A phenylalanine juts from a helix of our target, a thioesterase from Nitrospirillum amazonense, close to the exposed edge of a β-sheet. We approach this site with a 63-residue minibinder. Every complex here is a model, and every binding outcome is a prediction drawn from such models rather than a measurement.

The target: MPFETTTQVRFAHIDAAGIVFYPRYFEMLNAAVEDWCAQALGQDFRTLHLHHRIGVPTVKLDVEFVSPSELGDVLTISISPREVGRSSCHLHVVFSGDDRVRLQANVVLVCMDLQTRRATPWPQDMRSSILEGIVHAV

The starting binder: MDEVLVASKTDEDGNRATLTARRRPDGTRTLRIVVPESAGPQNPLLQDVAYAAGDPAQAILLR

Modelled complex:
């Protein structure tokens, strides 16, 4: 029911201790949000940015690091919308692998008009898709 | 539970991102990053503030 995507921990992600250097997770998270927009909301970032002139920046991120990830781990990133406002969306995001949670995050996204650089209401189709994800969450 | 400022970064337009750390009563550690929406859609400040805090001192806070 939640949206899921996968990524693999690569050499560029790890530090000298052999575990993911934590800011690299945020690169993975940003990519997963793009995948969510494309696959669950029907709006890829190229179309949003270049055609509709809409951005979806992260403005707040609360992260709990639960266990480390190592080179070669395959991470499943799940995205569950929890709340949608006029111009905002609250997501719960979980990175897991080998049946262990690696980190979990509460994310706040804003729908932004790229020409004015100000918050703008979600397009109705996107908002409806976000609401559908909330209603089906358990 | 107290939030402690761990790092901040300001871009050339004056937008300031902050990273704070908190230890919950159950012993779990959380980080909060706040980026003003005026920083734009790419959010380079999110990465920048995390990297500023990612040195060994930050690793101690996360362990």
């Amino acid at each position: 029911m939640p949206f899921e995507t996968t990524t693999q921990v690569r050499f560029a992600h790890i530090d000298a201790a052999g575990i993911v250097f934590y800011p690299r997770y945020f690169e993975m998270l940003n990519a997963a949000v793009e995948d969510w927009c494309a696959q669950a909301l029907g709006q890829d970032f190229r179309t949003l940015h270049l055609h509709h002139r809409i951005g979806v920046p992260t403005v707040k991120l609360d992260v709990e690091f639960v266990s480390p990830s190592e080179l070669g781990d395959v991470l499943t990133i799940s995205i569950s919308p929890r709340e949608v406002g006029r111009s905002s969306c609250h997501l719960h995001v979980v990175f897991s692998g080998d049946d262990r949670v690696r980190l979990q995050a509460n994310v706040v996204l804003v729908c932004m008009d790229l020409q004015t650089r100000r918050a703008t209401p979600w397009p109705q189709d996107m908002r409806s898709s976000i609401l559908e994800g909330i209603v089906h969450a358990v | 539970m107290d939030e402690v400022l761990v790092a901040s970064k300001t871009d050339e337009d004056g937008n300031r991102a902050t990273l704070t750390a908190r230890r919950r009563p159950d012993g779990t550690r959380t980080l909060r990053i706040v980026v003003p929406e005026s920083a734009g859609p790419q959010n380079p400040l999110l990465q920048d503030v995390a990297y500023a805090a990612g040195d060994p001192a930050q690793a101690i806070l996360l362990r």

That phenylalanine is the target's Phe26, with Tyr22 nearby. The binder's third strand pairs with the target's edge strand, which runs from Val59 to Phe65, while its first helix lies against Pro23 and Phe26. All mutations are in the binder, and each mutant is made from and compared with the working design, the best so far.

Does the mutant with p.Arg32Ile, p.Gly40Pro and p.Leu46Met outperform the starting design?

Prediction: no, they perform alike. Ile32 gives up a salt bridge to the target's Asp62 but also removes a positive charge from beside its Lys60. Pro40 rests on the target's Arg117, while Met46 keeps Thr58 and loses Phe26. Gains and losses may cancel, and the starting design stays.

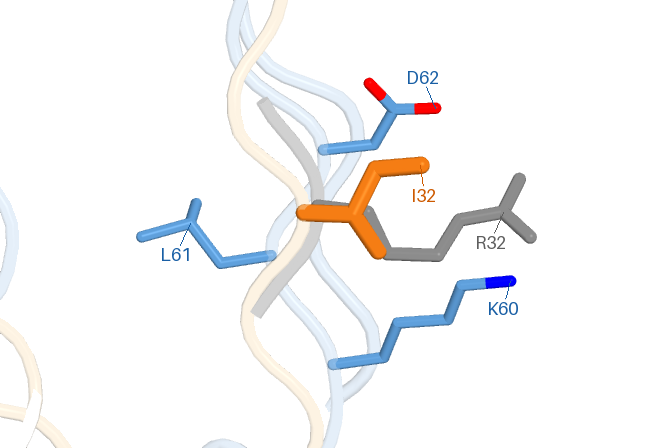
Binder mutation p.Arg32Ile beside the target's Lys60, Leu61 and Asp62, with the old side chain gray, the new one orange and target residues blue. These views use one predicted model apiece and draw its polar contacts as dashes; a bond that most other predictions lack is treated as absent in the text.

After p.Val34Leu, p.Glu37Pro and p.Leu62Phe, does the binder attach better?

Prediction: yes, far better. Leu34 reaches the target's Lys60, which valine only grazed. Pro37 sits on the target's Val59, whereas glutamate lay against Val110, an awkward partner for a charge. Phe62 covers the target's Ile19 and Phe65, and binder Arg29 gains backbone pairing with Phe65. Added nonpolar contact and longer strand pairing plausibly help, though no single mutation can claim the credit. This becomes the working design.

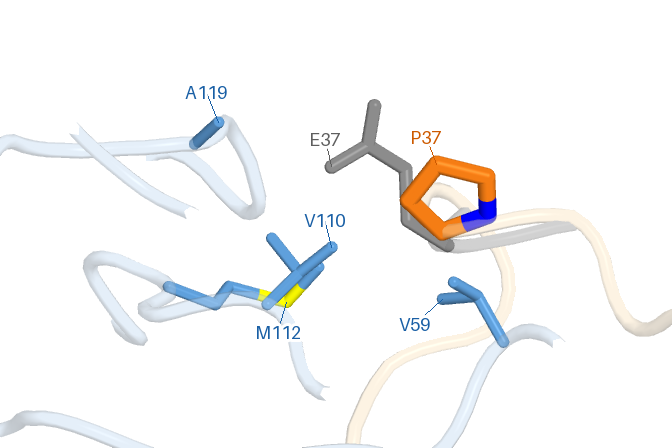
Mutation p.Glu37Pro near the target's Val59, Val110 and Met112.

Which binds more strongly, the p.Leu46Ala mutant or the working design?

Prediction: the working design, by a wide margin. Leu46, on the binder's first helix, leans on the target's Phe26 and Thr58; with alanine, the model cannot place the binder reliably. A methyl group presumably falls short of a surface that leucine, or the methionine tried earlier, can reach.

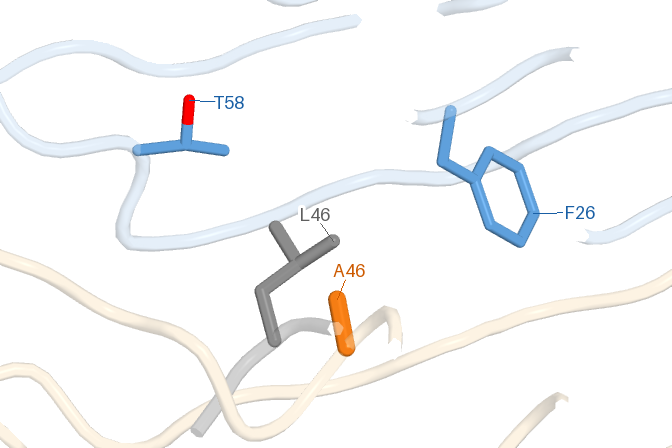
Mutation p.Leu46Ala with the target's Phe26 and Thr58.

What should we expect from p.Gly40Glu, p.Ala50Lys and p.Ala57Asn together?

Prediction: binding is likely much impaired, and no trustworthy arrangement emerges. Gly40 skimmed the target's Pro57 and Met112, Ala50 nestled against Pro23 and Phe26, and Ala57 touched Tyr22. Larger polar side chains probably suit these close, nonpolar surroundings poorly, but we cannot apportion the blame.

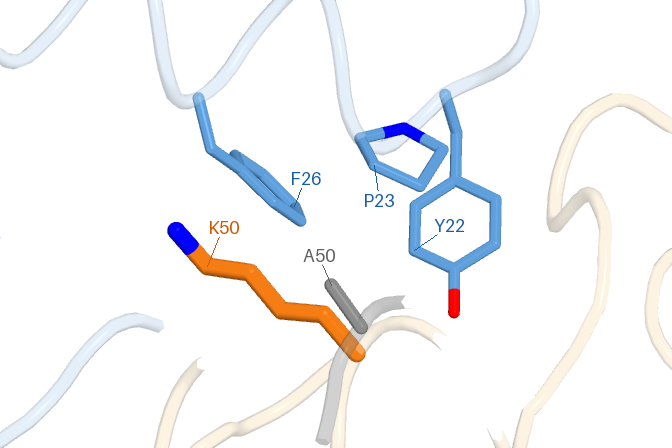
Mutation p.Ala50Lys with the target's Tyr22, Pro23 and Phe26.

Does p.Ala50Ile outperform the working design?

Prediction: no, it underperforms badly. Ile50 keeps alanine's contacts, including the backbone hydrogen bond to the target's Tyr22, and now presses on that residue too. Yet binder Leu19, Arg29 and Leu31 lose their packing against the target's Tyr22, Phe65 and Phe26, respectively. The branched side chain seems to wedge the partners apart, suggesting that size matters here even without a charge.

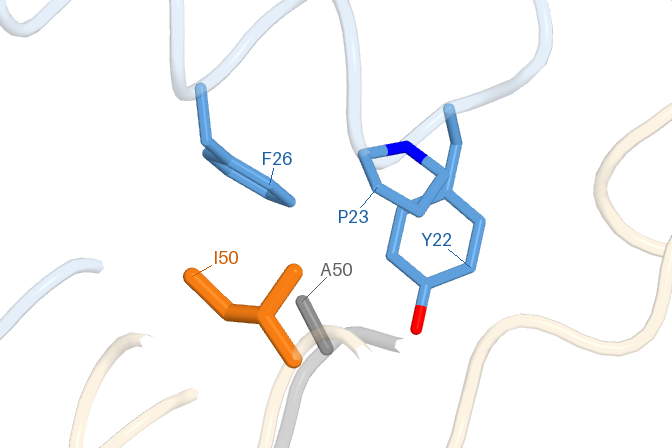
Mutation p.Ala50Ile with the target's Tyr22, Pro23 and Phe26.

Does the binder attach better after p.Ser38Thr?

Prediction: no, about as before. This loop serine only brushes the target's Met112 and Arg117, and threonine brushes just Arg117. A salt bridge appears between binder Arg63 and the target's Asp15 without evident benefit. We keep serine.

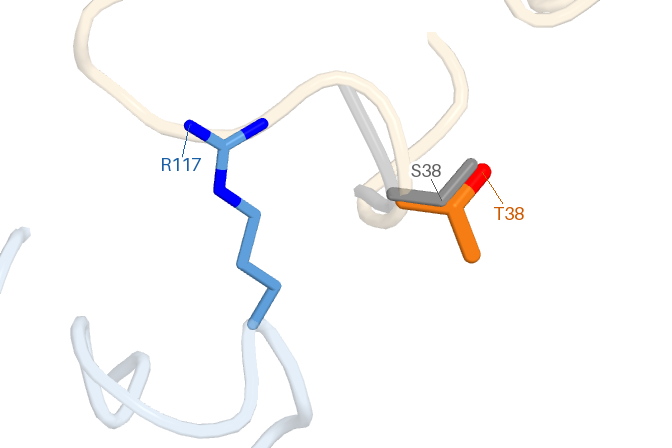
Mutation p.Ser38Thr near the target's Arg117.

Set p.Arg29Lys, p.Thr30Leu and p.Leu61Ile against the working design: which binds more strongly?

Prediction: the working design. Lys29 preserves backbone pairing with the target's Phe65 but loses arginine's packing there. Leu30 gains the target's Glu64, and Ile61 adds Tyr22 to its contact with Phe65. Binder Leu31, however, slips off the target's Phe26. Those lost aromatic contacts may outweigh the additions.

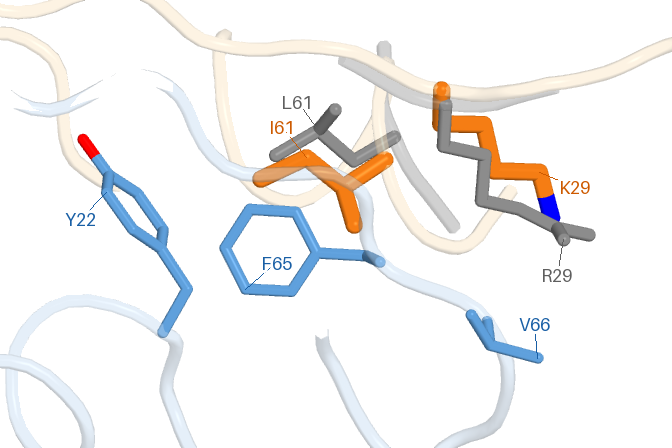
Mutations p.Arg29Lys and p.Leu61Ile near the target's Tyr22 and Phe65.

What is the outlook for p.Thr30Trp, p.Leu31Trp and p.Gln47Trp?

Prediction: binding is likely far poorer, with no dependable docking. Thr30 and Gln47 made only glancing contact, but Leu31 fitted among the target's Tyr22, Phe26 and Phe65 while its backbone paired with Val63. Tryptophan could easily overfill that space, although the other two mutations may contribute.

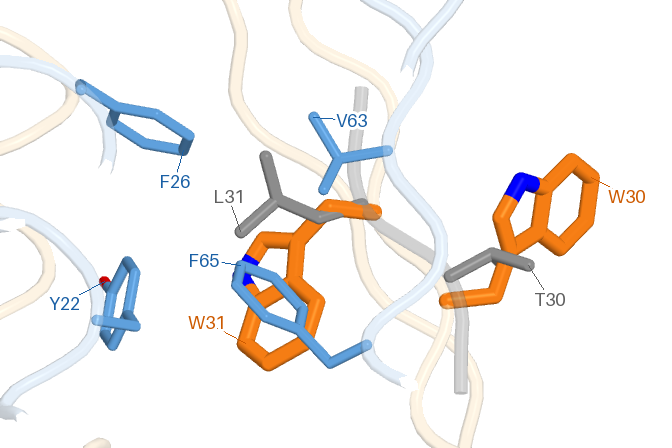
Mutations p.Leu31Trp and p.Thr30Trp with the target's Tyr22, Phe26, Val63 and Phe65.

Does the combination of p.Thr28Arg, p.Pro37Val and p.Ala53Trp outperform the working design?

Prediction: no, it falls far behind. Arg28, like threonine, scarcely meets the target's Glu64. Val37 adds the target's Val110 and Met112 to proline's Val59, and Trp53 lands on Tyr22, which alanine only skirted. But binder Leu19, Arg29 and Leu31 lose the same packing as with p.Ala50Ile. Local gains apparently come at the expense of the overall fit.

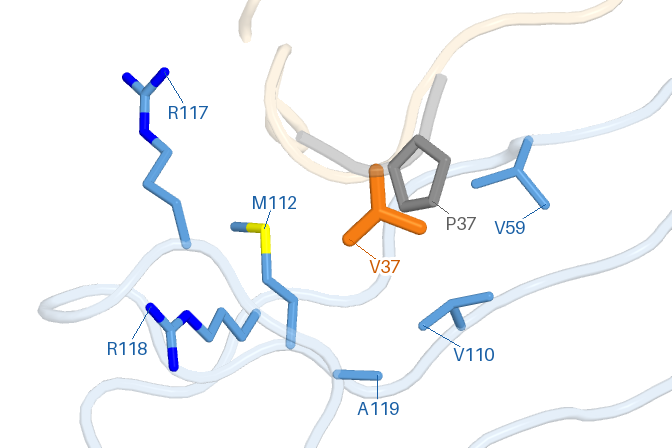
Mutation p.Pro37Val with the target's Val59, Val110 and Met112.

After p.Val6Glu, does the binder attach better?

Prediction: yes, it attaches better. Neither residue at this position on the binder's first strand keeps any contact with the target, so direct contacts cannot explain the result. Elsewhere, binder Thr30 gains the target's Glu64, Gln47 hydrogen-bonds to the backbone of Pro23, and Ala50 settles against Tyr22. The effect is presumably indirect. Glu6 joins the working design.

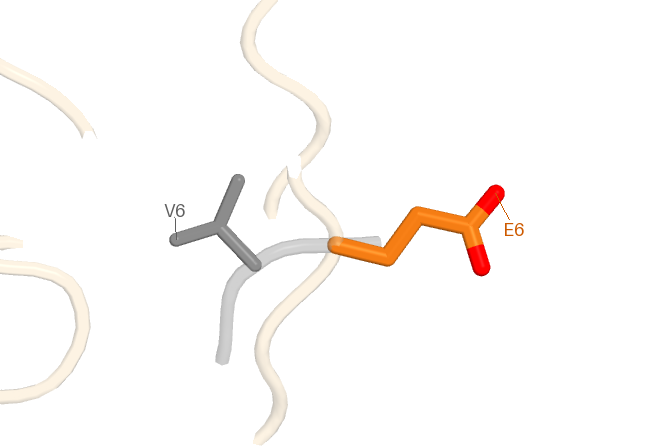
Mutation p.Val6Glu, with no target residue close enough to draw.

Which binds more strongly, the working design or its mutant with p.Ser38Thr, p.Pro44Lys and p.Gln47Leu?

Prediction: the mutant appears stronger. Leu47 trades glutamine's hydrogen bond for packing against the target's Phe26 and Glu27. Thr38 loses serine's backbone hydrogen bond to the target's Arg117, and Lys44, like proline, makes no lasting contact. Binder Asn43 gains hydrogen bonds to the target's Asn30 and Thr58. Covering Phe26 with leucine is an appealing explanation, but it is not tested alone. All three mutations are carried forward.

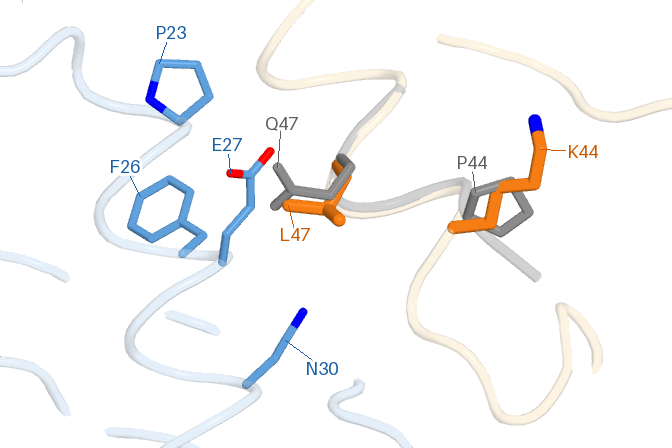
Mutations p.Gln47Leu and p.Pro44Lys with the target's Pro23, Phe26, Glu27 and Asn30.

What do we expect of p.Glu6Asp?

Prediction: binding is likely comparable. Aspartate keeps the negative charge and likewise stays clear of the target, so side-chain length seems unimportant between these acids. Glu6 stays.

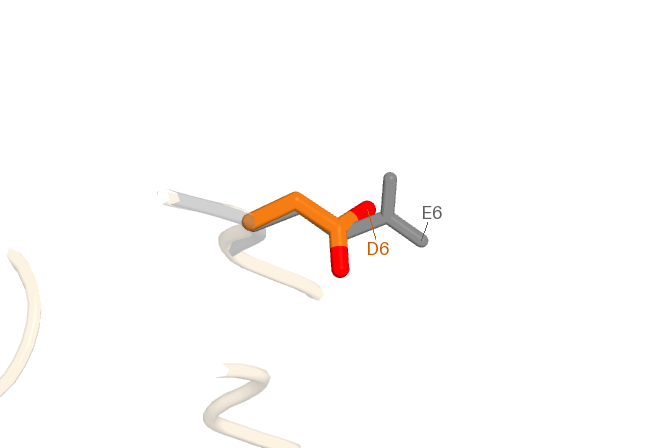
Mutation p.Glu6Asp, with no target residue within drawing range.

Does the mutant with p.Leu31Ile, p.Leu34Val and p.Ala57Lys outperform the working design?

Prediction: no, it underperforms. Ile31 holds the target's Tyr22 and Phe65 but misses Phe26, and Val34 largely withdraws from Lys60. Lys57 loses alanine's contact with the target's Tyr22, as does neighboring binder Gln58. Thinner coverage of the aromatic rings is a plausible cause.

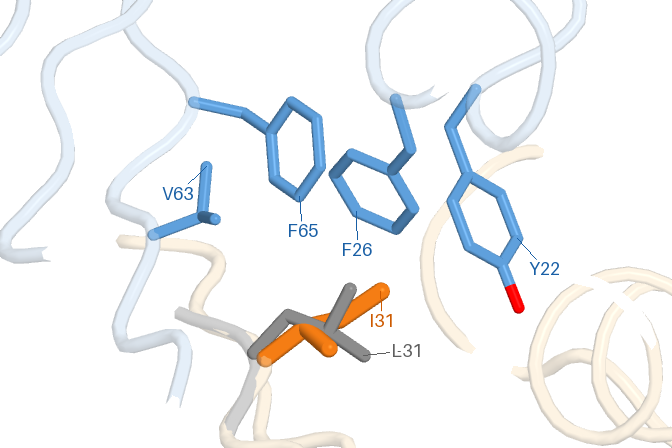
Mutation p.Leu31Ile among the target's Tyr22, Phe26, Val63 and Phe65.

Does the binder attach better with p.Arg32Met?

Prediction: no, about as before. Methionine lies along the target's Lys60, giving up both arginine's salt bridge to Asp62 and its repulsion from Lys60. As with isoleucine earlier, the salt bridge looks dispensable, perhaps because the neighboring like charge offsets it. Arg32 remains.

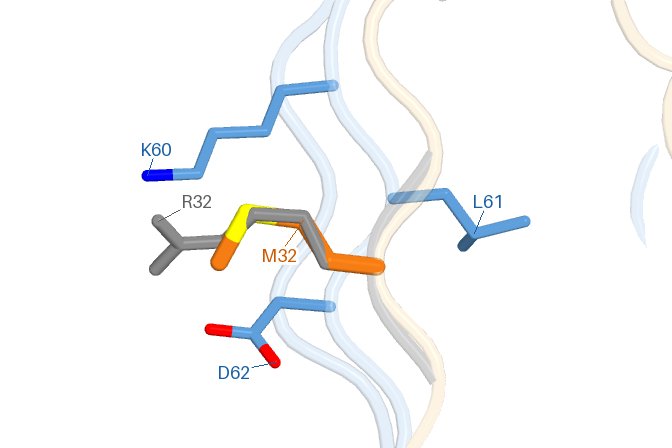
Mutation p.Arg32Met beside the target's Lys60, Leu61 and Asp62.

Rank p.Leu19Ser, p.Arg29Phe and p.Phe62Tyr against the working design: which binds more strongly?

Prediction: the working design does. Ser19 loses leucine's faint touch on the target's Tyr22. Phe29 gains packing with the target's Phe65, but Tyr62 leaves that ring, keeping Ile19 and Pro68. Binder Ala50 and Leu61 also lose packing against the target's Tyr22. Again, a loosened aromatic patch may be responsible.

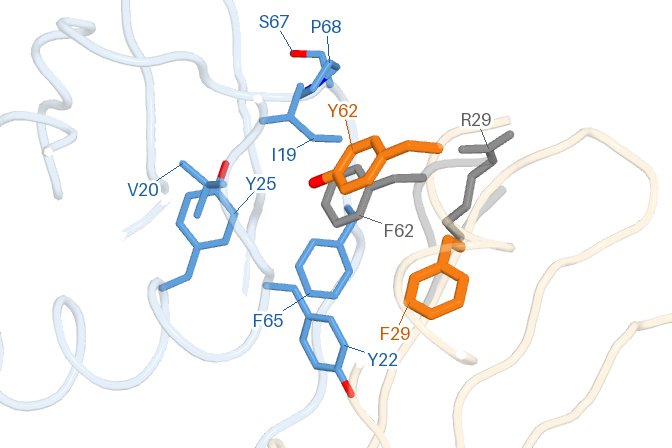
Mutations p.Phe62Tyr and p.Arg29Phe near the target's Ile19, Tyr22, Phe65 and Pro68.

What is the expected outcome of p.Phe62Leu?

Prediction: binding is likely comparable. Leucine retains the target's Phe65 and Pro68 and exchanges Ile19 for Tyr22. This position on the binder's second helix evidently needs no ring, which cautions us against crediting Phe62 for the earlier large gain. The working design keeps phenylalanine.

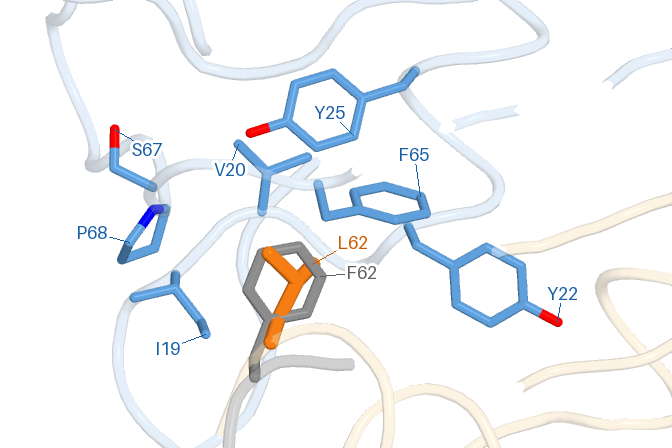
Mutation p.Phe62Leu with the target's Ile19, Tyr22, Phe65 and Pro68.

Do p.Lys9Tyr, p.Val35Pro and p.Tyr51Leu together outperform the working design?

Prediction: no, they underperform. Binder position 9 stays away from the target. Pro35 touches the target's Val59, but proline has no amide hydrogen, and valine's backbone hydrogen bond disappears. Leu51 keeps the target's Pro23 while losing tyrosine's contact with Phe21 and its hydrogen bond to Glu27. Either loss could matter.

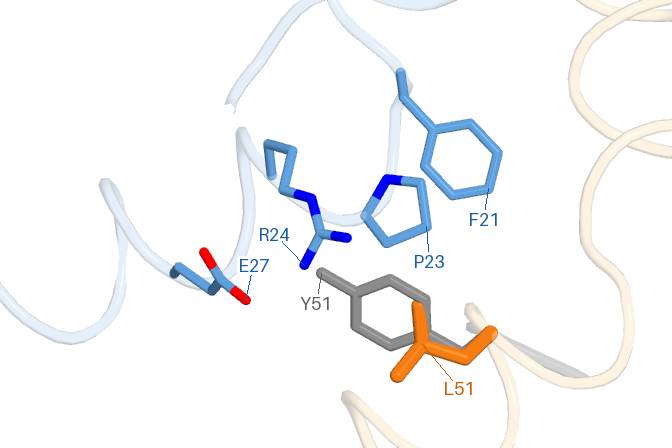
Mutation p.Tyr51Leu with the target's Phe21, Pro23, Arg24 and Glu27.

After p.Thr30Trp, p.Asn43Tyr and p.Phe62Ile, does the binder attach better?

Prediction: no, it attaches less well. Trp30 only grazes the target's Glu64, where threonine sat snugly, and Ile62 loses Pro68. Tyr43 lies against the target's Asn30 and Thr58 without asparagine's hydrogen bonds. A small amide probably suits this polar spot better, though the mutations are not separated.

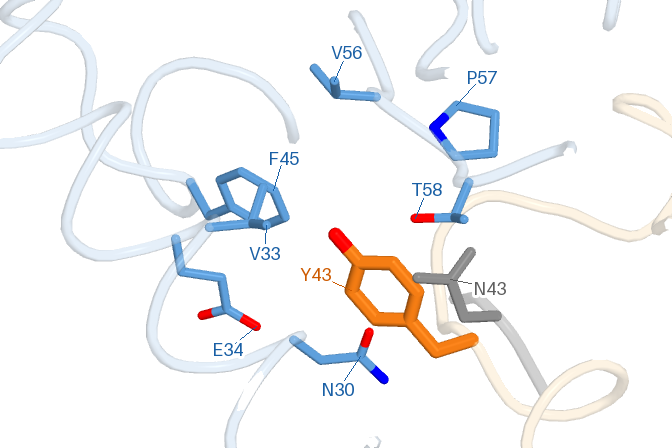
Mutation p.Asn43Tyr near the target's Asn30, Pro57 and Thr58.

Which binds more strongly, the mutant with p.Leu34Val, p.Tyr51Phe and p.Ala53Val, or the working design?

Prediction: neither; they look equivalent. Val34 again retreats from the target's Lys60, and Val53, like alanine, just skims Tyr22. Phe51 loses the hydrogen bond to the target's Glu27 but still covers Phe21 and Pro23, and now lies against Arg24 and Glu27. The ring may matter more than its hydroxyl. The working design stands.

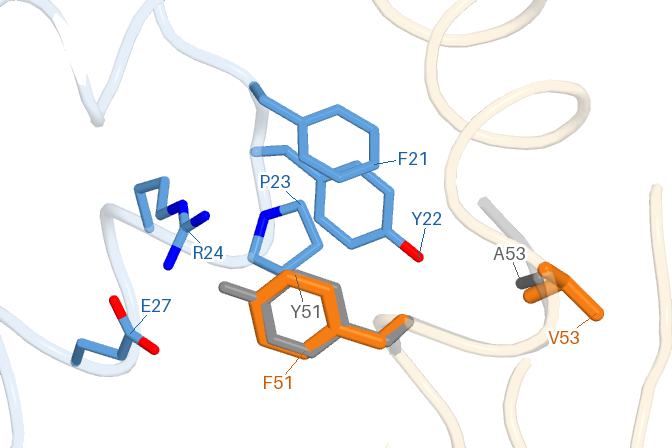
Mutations p.Tyr51Phe and p.Ala53Val with the target's Phe21, Tyr22, Pro23, Arg24 and Glu27.

The best design overall carries p.Val6Glu, p.Val34Leu, p.Glu37Pro, p.Ser38Thr, p.Pro44Lys, p.Gln47Leu and p.Leu62Phe. It is predicted to bind far better than the start, with a confidently modelled interface.

The final binder: MDEVLEASKTDEDGNRATLTARRRPDGTRTLRILVPPTAGPQNKLLLDVAYAAGDPAQAILFR

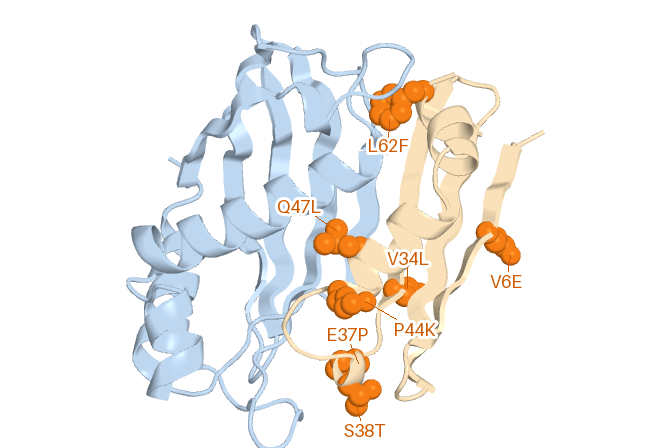
The final complex, with the target pale blue, the binder pale orange and side chains that differ from the start as orange spheres.

So what does this target want? The predictions favor a paired strand, with binder residues 29, 31, 33 and 35 hydrogen-bonding through their backbones to the target's Phe65, Val63, Leu61 and Val59. They also favor closely fitted nonpolar side chains around the target's Tyr22, Phe26 and Phe65. Single mutations give the clearest guidance: binder position 46 needs a leucine-sized side chain, position 50 a small one such as alanine, and position 62 accepts phenylalanine or leucine. The salt bridge from position 32 is optional, and an acid at position 6 is favored for reasons that remain unclear.

With less certainty, because they change in company, the predictions favor binder Leu31 and Leu47 against the target's Phe26, Pro37 on Val59, Asn43 beside Asn30 and Thr58, an aromatic ring at 51 over Phe21 and Pro23, and Ala57 next to Tyr22. They argue against proline within the paired strand, bulky or charged residues in the tight spaces, and any new contact that pulls the binder off the target's aromatic rings.